Design review of a minibinder against a Staphylococcus hominis DUF72 protein

The target was a DUF72 domain-containing protein from Staphylococcus hominis, possibly a single domain of it. Its site spanned several strands and the neighboring helices and loops. All structures and effects on binding described here were computed rather than measured.

Target sequence: VKTYASHFPIVELDASYYAIQPERNIIKWINETPNRFQFVVKIHQALTLHADYRDYAESRDILFKQFKEMINPLKEHNKLAMVLVQFPPWFDCNVQNINYILYVRKQLTDIPMSIEFRHQSWFDNQYKE

Starting binder, 94 residues: RITARILRILRLSKDVVLVLVRVTYDDGGKTEDTNASVLYDKSAPDDPDPDPDDDDDDVAVVTERFTDNGKTYTLRVVFNPDTKRPLAVEVFLN

The predicted pose of the binder on its target:
């Protein structure tokens, strides 16, 4: 009872994982939150290989462009803290997956990103080379 | 109390490194560990305005300094105490 945690005014936005959000939703969330409030935006599920991008867009590049356009109002209002890139549990540390990370970085140039790995191999101090 | 420890630095390319981090949350009776990571791109311009105001007033923000290849960096972790997960992990060149 005597210990109360201070709450940082930041939230993870998970709706973007399921669907590219229309601008009206983004604007609504900007207006509903205090000026100092920050969003961590979860990247769309097809862009982290949880789903087939072809169900959502003609190409991954197009889906990335749609995602960037979705988050742009947050950037303009100084409410974008970063993008969270969560990979599936099978996404292990190997060259193909590293190259995919580099592709994601290229698509989201100048956007801060953190990555959530669910496979142990990324955290092992294994001999790679 | 929140602490962060770098577990591994993995170079993905000439200019891009992945910093793998263990975040420990200790609320006085229970200790929780989670893993996090952040991408640092040496080729990108530095963010000219990381939010400095959060360091002064936010008990859920932790900074740690580290050295890699003779350069000093700052690791900044924003932690959600309700979910006990890191919300944001950032690396800055000093």
């Amino acid at each position: 009872v005597k210990t109360y945690a201070s709450h940082f005014p930041i939230v993870e936005l998970d709706a973007s994982y399921y669907a590219i959000q229309p601008e009206r939703n983004i604007i609504k969330w900007i207006n509903e939150t205090p000026n100092r409030f920050q969003f961590v935006v979860k990247i769309h599920q097809a862009l982290t290989l949880h789903a087939d991008y072809r169900d959502y867009a003609e190409s991954r590049d197009i889906l990335f462009k749609q995602f960037k356009e979705m988050i742009n109002p947050l950037k303009e209002h100084n409410k974008l803290a970063m993008v969270l890139v969560q990979f599936p549990p099978w996404f292990d540390c190997n060259v193909q997956n590293i190259n995919y990370i580099l592709y994601v970085r290229k698509q989201l140039t100048d956007i801060p990103m953190s990555i959530e790995f669910r496979h142990q191999s990324w955290f092992d101090n294994q001999y790679k080379e | 109390r929140i602490t962060a420890r770098i577990l591994r630095i993995l170079r993905l390319s000439k200019d891009v490194v992945l910093v793998l981090v263990r975040v420990t949350y200790d609320d006085g009776g229970k200790t929780e560990d989670t893993n996090a990571s952040v991408l640092y791109d040496k080729s990108a311009p530095d963010d000219p305005d990381p939010d400095p105001d959060d360091d002064d007033d936010d008990v859920a923000v932790v900074t740690e300094r580290f050295t890699d290849n003779g350069k000093t960096y700052t690791l900044r972790v924003v932690f959600n105490p309700d979910t006990k997960r890191p919300l944001a992990v950032e690396v800055f060149l000093n």

At the start, the binder's Leu7, Leu10, Leu18 and Leu20 lay against an aromatic patch that included the target's Phe117, Trp122 and Phe123. Binder Leu12 met target Ile98, Ile101 and Leu102, and binder Asp41 formed a salt bridge with target Arg105. Each step edited the parent, meaning the best binder so far.

The first step changed valine 59 to isoleucine, in a loop that grazed the target's Ser6. Predicted binding was essentially unchanged, and the parent stayed. The isoleucine reached the target's Phe8 and Pro9, but this contact apparently added little.

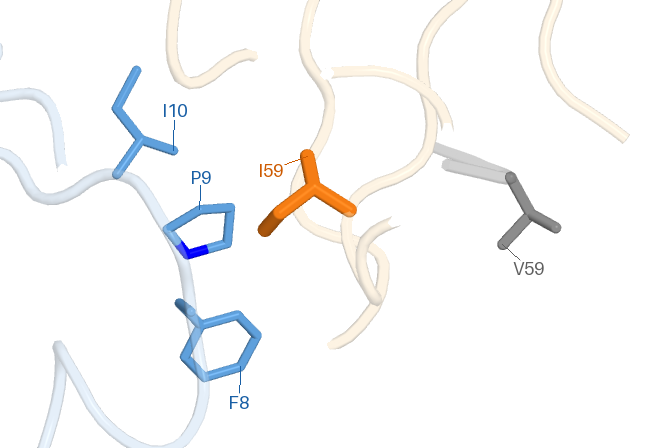
Valine 59 to isoleucine near target Phe8, Pro9 and Ile10, with the old side chain in gray, the new in orange and target residues in blue. These views use one predicted model apiece and draw its polar contacts as dashes; some don't hold up in repeat predictions, and the text doesn't count them.

Next came leucine 39 to lysine with alanine 88 to aspartate. The leucine, on the third strand, had rested against target Ile101, Arg105, Met113 and Ile115, and the alanine, on the sixth, against Met82. The pair ranked far lower and was dropped. No reliable pose emerged. Both edits put charge against largely hydrophobic surface, and the lysine may also have repelled Arg105.

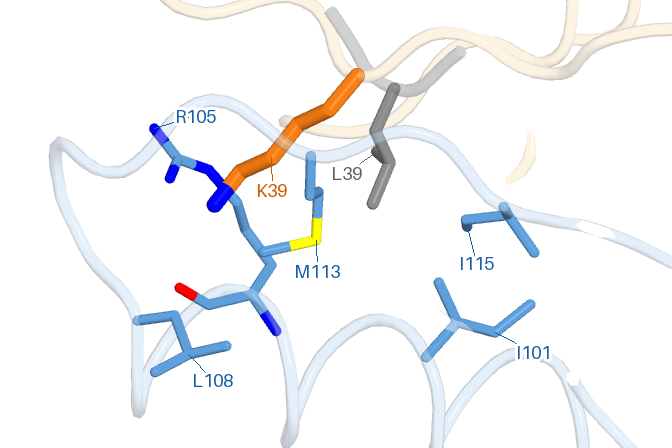
Leucine 39 to lysine, with target Ile101, Arg105, Met113 and Ile115.

Leucine 20 to asparagine was then paired with alanine 36 to tryptophan. The second-strand leucine had contacted target Phe117, Trp122 and Phe123, while the alanine only brushed Ile115 and Phe123. The combination was predicted to weaken binding and was set aside. Its placement on the target was uncertain. A polar amide would be a poor partner for aromatic rings, though the bulky tryptophan could equally have interfered.

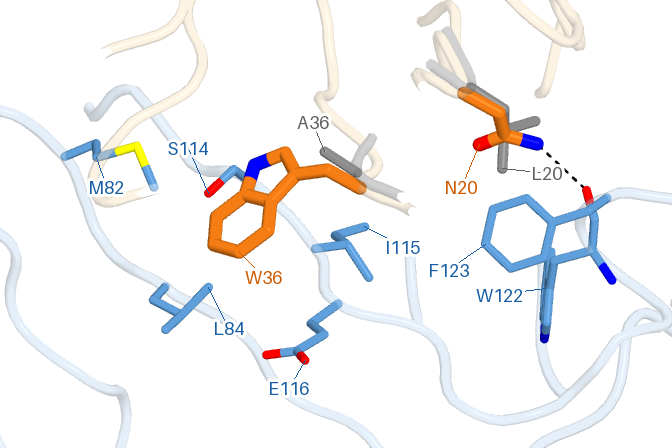
Leucine 20 to asparagine and alanine 36 to tryptophan, with target Ile115, Trp122 and Phe123.

On the fourth strand, one step changed glutamate 64 to alanine and arginine 65 to isoleucine. Neither old residue had touched the target consistently. The design ranked far higher and became the parent. Ile65 settled against target Ile10 and Met82 and made a backbone hydrogen bond to Ser114, while Ala64 lightly touched Met82 and Ser114. The pose shifted, bringing binder Thr72 onto target Ile10. Binder Ser37 lost its backbone-to-backbone bond with Ile115, and binder Leu39 left Ile101 and Met113. Replacing long, charged side chains probably let the strand approach a hydrophobic surface, although the two edits' shares could not be separated.

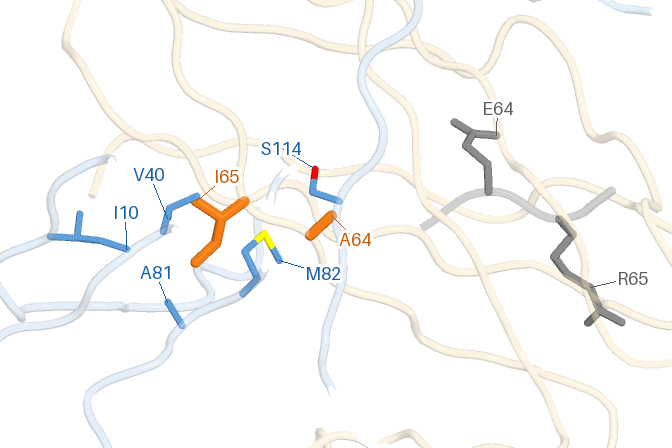
Glutamate 64 to alanine and arginine 65 to isoleucine, with target Ile10, Met82 and Ser114.

The following step combined leucine 39 to glutamine with glutamate 90 to aspartate. In this parent the leucine leaned on target Arg105, and the glutamate had no lasting contact. The edits were computed to be strongly unfavorable and were discarded. Neither new residue engaged the target. Binder Arg8 gained a hydrogen bond to the backbone of Asp124, but binder Leu10 left Trp122 and binder Asp41 lost its salt bridge. The leucine may have helped hold that charge pair in position.

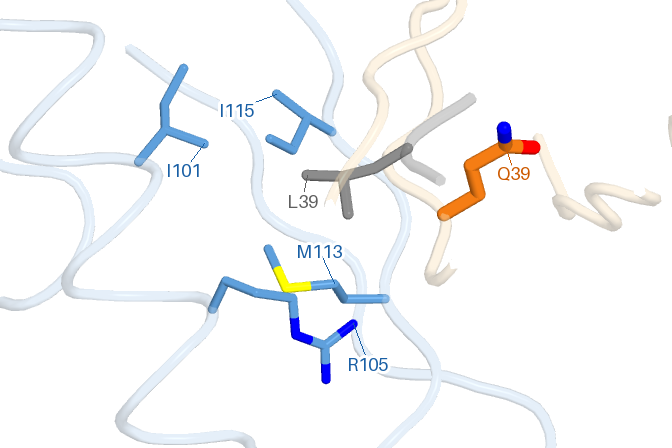
Leucine 39 to glutamine, with target Ile101, Arg105, Met113 and Ile115.

Aspartate 47 to serine altered a loop residue with no persistent target contact. The edit was predicted to boost binding and was carried forward. The serine also stayed clear of the target, so contacts did not explain the gain.

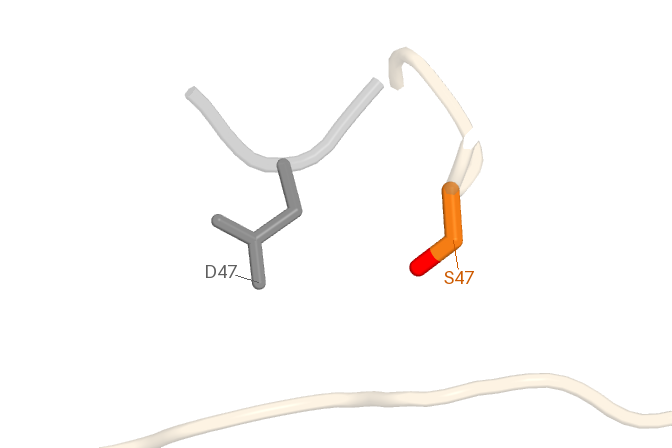
Aspartate 47 to serine, with no target residue close enough to draw.

Leucine 7 to phenylalanine was tried alongside leucine 93 to isoleucine. Leu7, on the first strand, had sat against target Phe123, whereas Leu93 had no regular partner. This variant ranked lower and was not kept. Phe7 still met Phe123, Ile93 stayed unengaged, and binder Phe66 and Thr67 picked up contacts with the target. The contacts offered no clear reason for the decline.

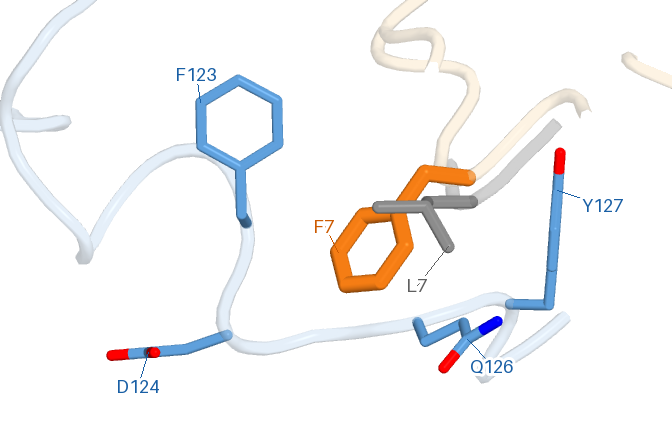
Leucine 7 to phenylalanine, with target Phe123, Asp124, Gln126 and Tyr127.

Another step changed leucine 7 to isoleucine and arginine 22 to aspartate. The leucine had contacted target Phe123, and the second-strand arginine had skimmed Gln120. Together they were predicted to diminish binding sharply, so the parent remained. Ile7 kept the Phe123 contact, Asp22 made no stable one, and binder Arg8 and Lys84 reached target Gln126 and Glu129. The charge reversal may have been costly, perhaps because aspartate is poorly suited to strands, but it was not tested alone.

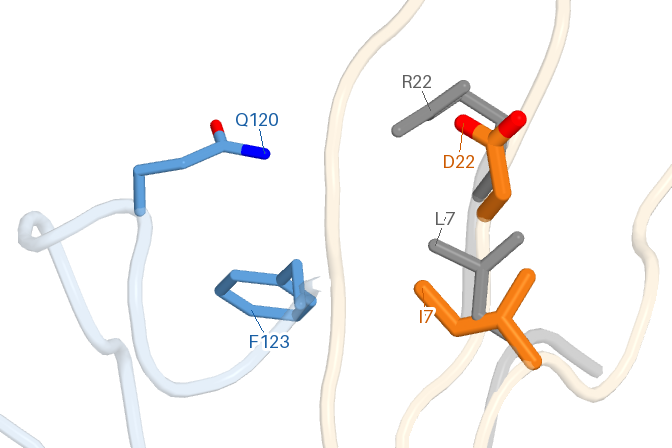
Leucine 7 to isoleucine and arginine 22 to aspartate, with target Gln120 and Phe123.

Valine 21 to aspartate came with serine 43 to alanine. The valine, on the second strand, had only just reached target Phe123, and the loop serine had grazed Asp110. The result ranked much lower and was dropped. No dependable complex was modelled. A charge at position 21 could have unsettled the strand carrying binder Leu18 and Leu20, though the serine edit might also have contributed.

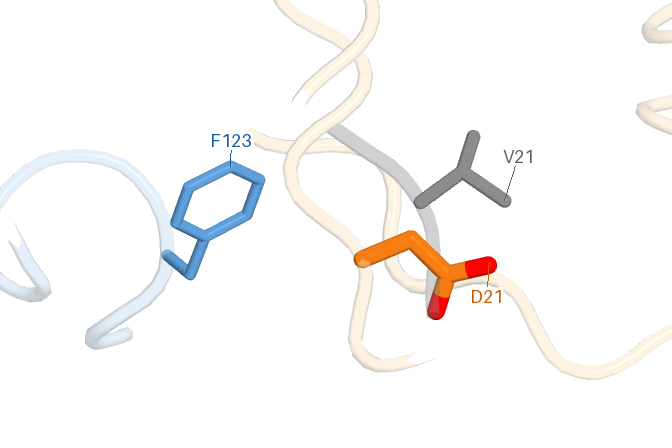
Valine 21 to aspartate, with target Phe123.

Leucine 39 to tyrosine and aspartate 41 to glutamate were made together. The leucine had touched target Arg105 and Ile115, and the aspartate had held the salt bridge to Arg105. The pair was computed to be unfavorable and was left behind. Tyr39 kept the leucine's contacts and added Met113. Glu41 retained the bridge but no longer lay along the arginine, and binder Leu12 lost target Ile101. The larger side chains may have spoiled a close fit.

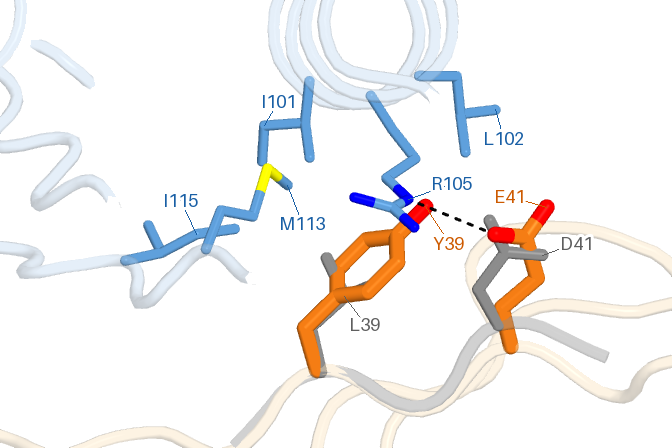
Leucine 39 to tyrosine and aspartate 41 to glutamate, with target Ile101, Arg105, Met113 and Ile115.

Alanine 64 to valine enlarged a residue in slight contact with target Ser114. This single edit was predicted to weaken binding greatly and was not adopted. The valine made only glancing contact with Met82 and Ser114. Its branched side chain plausibly hindered the fourth strand's approach.

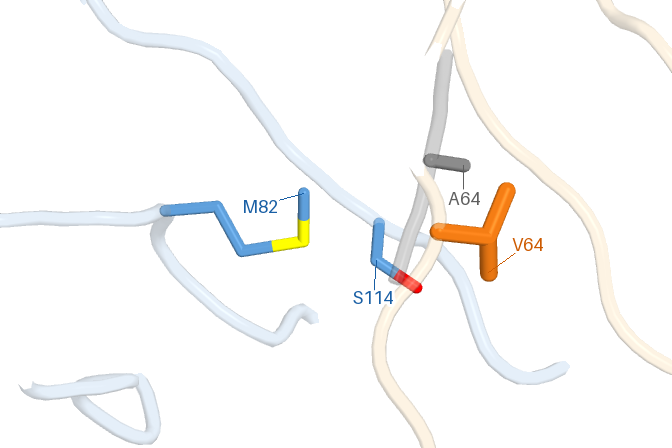
Alanine 64 to valine, with target Met82 and Ser114.

The next step joined arginine 8 to phenylalanine with leucine 20 to tyrosine. The first-strand arginine had hydrogen-bonded to the backbone of target Ser121, Trp122 and Tyr127, and the leucine had sat against Phe117, Trp122 and Phe123. The variant ranked far below the parent and was discarded. Its pose could not be established. Phenylalanine has no side-chain hydrogen-bond donor, and tyrosine may have crowded the aromatic patch, so either edit could have been responsible.

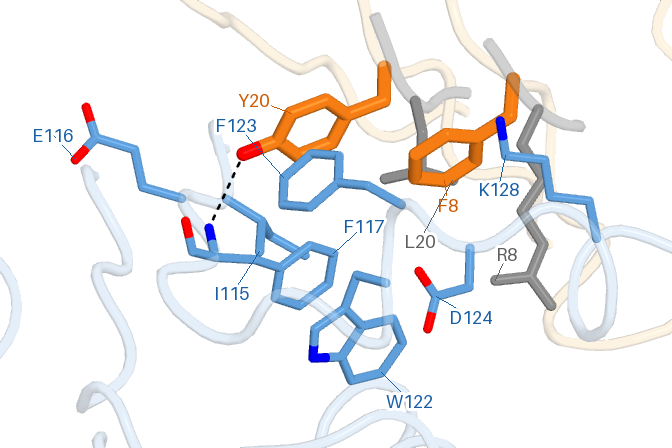
Arginine 8 to phenylalanine and leucine 20 to tyrosine, with target Phe117, Trp122 and Phe123.

Leucine 7 to glutamate was combined with phenylalanine 92 to leucine. These residues had rested on the target's Phe123 and His7, respectively. The change was predicted to diminish binding, and the parent stood. Glu7 merely brushed target Asn125, and Leu92 had no consistent partner. Binder Ser37 regained its backbone-to-backbone bond with Ile115 and binder Phe66 met Ser114 and Glu116, but these apparently did not offset losing two contacts with target rings.

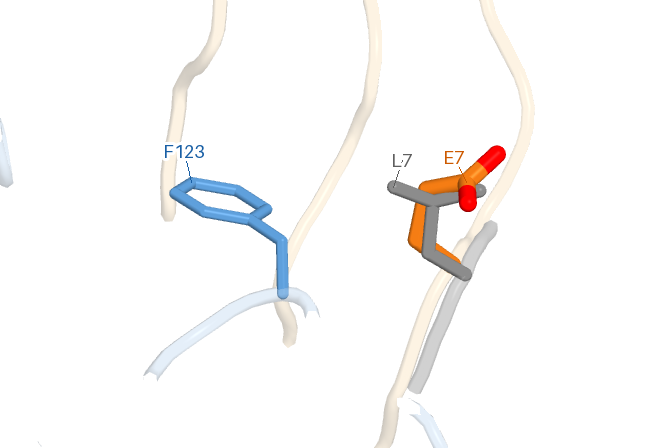
Leucine 7 to glutamate, with target Phe123.

Aspartate 41 to tyrosine, made alone, replaced the third-strand partner of target Arg105. It ranked much lower and was dropped. The tyrosine found no stable contact, although binder Leu39 regained Met113. Loss of the salt bridge was the likely cause.

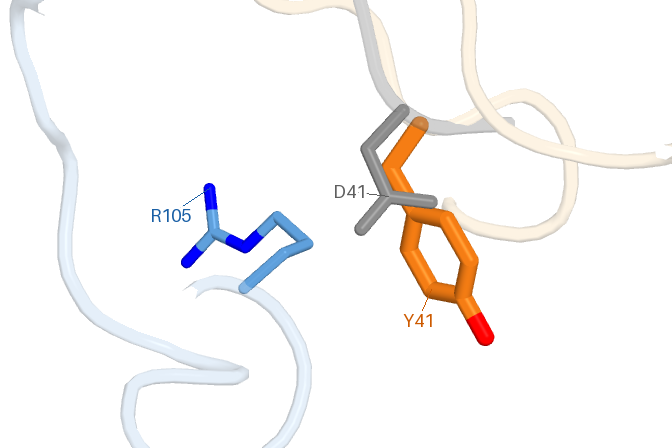
Aspartate 41 to tyrosine, with target Arg105.

Alanine 64 to glycine removed the methyl group beside target Ser114. The edit was computed to be about neutral, and alanine was retained. Glycine lightly touched Met82 and Ser114, while binder Leu39 slipped off Arg105. Taken with the valine result, this suggested that smallness mattered more here than any contact the methyl made.

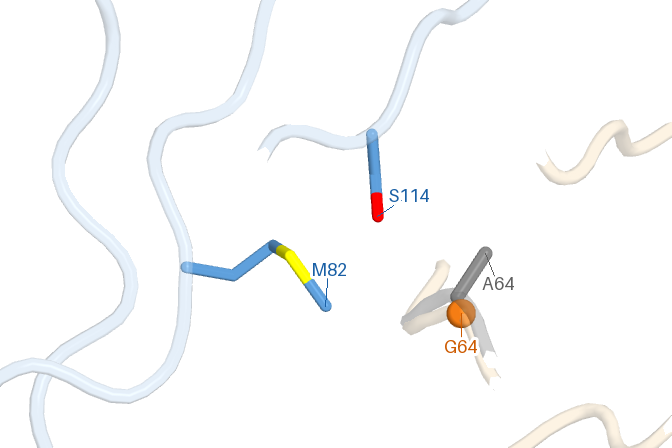
Alanine 64 to glycine, with target Met82 and Ser114.

Valine 21 to alanine was paired with threonine 67 to phenylalanine. The valine had grazed target Phe123, and the fourth-strand threonine had hydrogen-bonded to Glu12. The pair was predicted to strengthen binding and became the parent. Ala21 kept its faint contact, Phe67 lay against target Glu12 and Val40, and binder Leu39 recovered Met113. The ring may have covered enough nonpolar surface to outweigh the lost hydrogen bond, but neither edit was isolated.

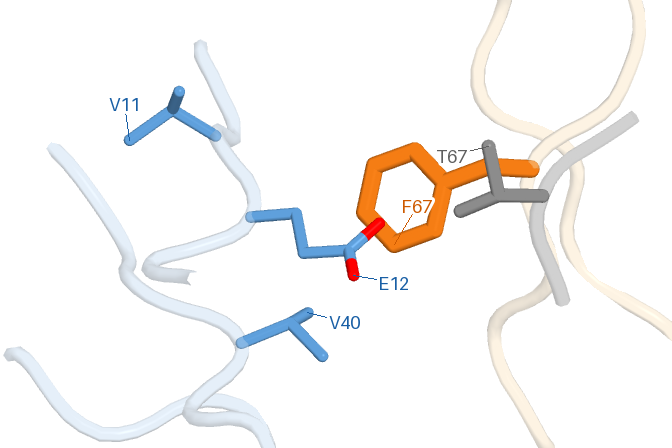
Threonine 67 to phenylalanine, with target Val11, Glu12 and Val40.

Aspartate 41 to asparagine kept the shape of the residue bridging to target Arg105 but removed its charge. It was computed to be highly unfavorable and was not kept. The asparagine scarcely reached Arg105, and the pose moved, with binder Ile65 trading target Val40 for Ile10 and binder Arg8 meeting Gln126. So similar a replacement pointed to the negative charge as the important feature.

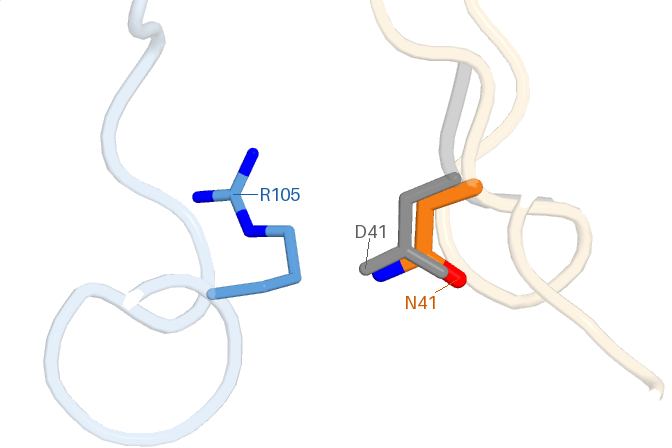
Aspartate 41 to asparagine, with target Arg105.

Aspartate 53 to glycine changed a loop residue that had no sustained target contact. The variant ranked about level with the parent, which stayed. Glycine was no more engaged, consistent with a position outside the interface.

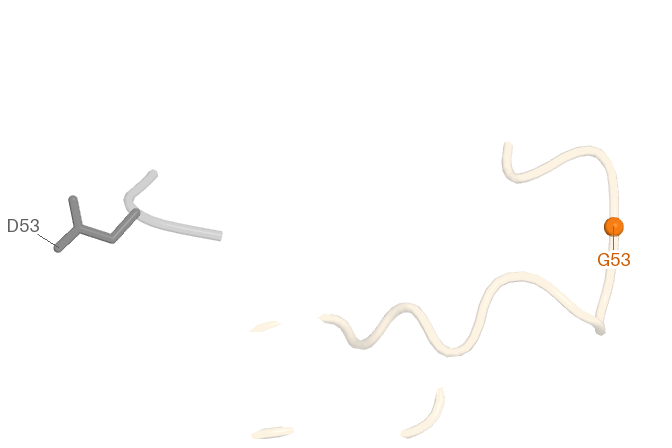
Aspartate 53 to glycine, with no target residue close enough to draw.

The best design overall carried valine 21 to alanine, aspartate 47 to serine, glutamate 64 to alanine, arginine 65 to isoleucine and threonine 67 to phenylalanine. It ranked far higher than the start, with a confidently predicted interface.

Final binder: RITARILRILRLSKDVVLVLARVTYDDGGKTEDTNASVLYDKSAPDSPDPDPDDDDDDVAVVTAIFFDNGKTYTLRVVFNPDTKRPLAVEVFLN

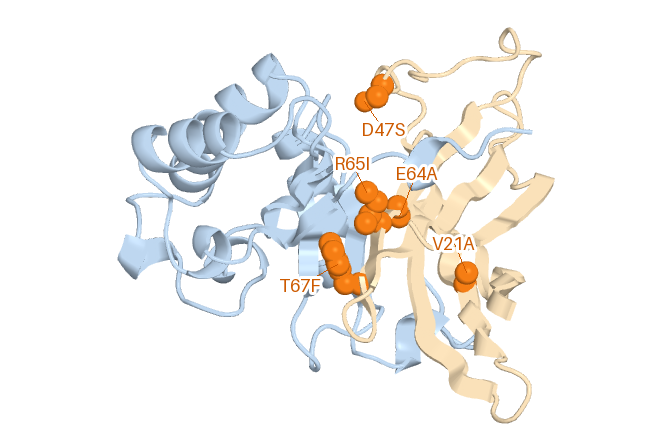
The final complex, with the target in pale blue, the binder in pale orange and side chains that differ from the start as orange spheres.

The predictions favored hydrophobic strand surfaces supported by a few polar anchors. Binder leucines 7, 10, 18 and 20 covered the target's Phe117, Trp122 and Phe123, Leu12 met Ile98, Ile101 and Leu102, and Leu39 lay against Arg105, Met113 and Ile115. Every replacement at binder positions 7, 20 and 39 ranked lower, though always alongside another edit. Binder Arg8 and Ser37 supplied hydrogen bonds to the target's backbone. The clearest predicted preference was for a negative charge at binder position 41, opposite target Arg105, with aspartate in the best design.

On the binder's fourth strand, the predictions favored alanine or glycine at 64 beside target Ser114 and, with less certain individual credit, isoleucine at 65 against Val40 and Met82 and phenylalanine at 67 against Glu12 and Val40. Serine was preferred to aspartate at binder position 47, for reasons unknown. The predictions argued against a neutral residue at 41, a branched one at 64 and, more tentatively, polar, charged or bulkier substitutes for the interface leucines.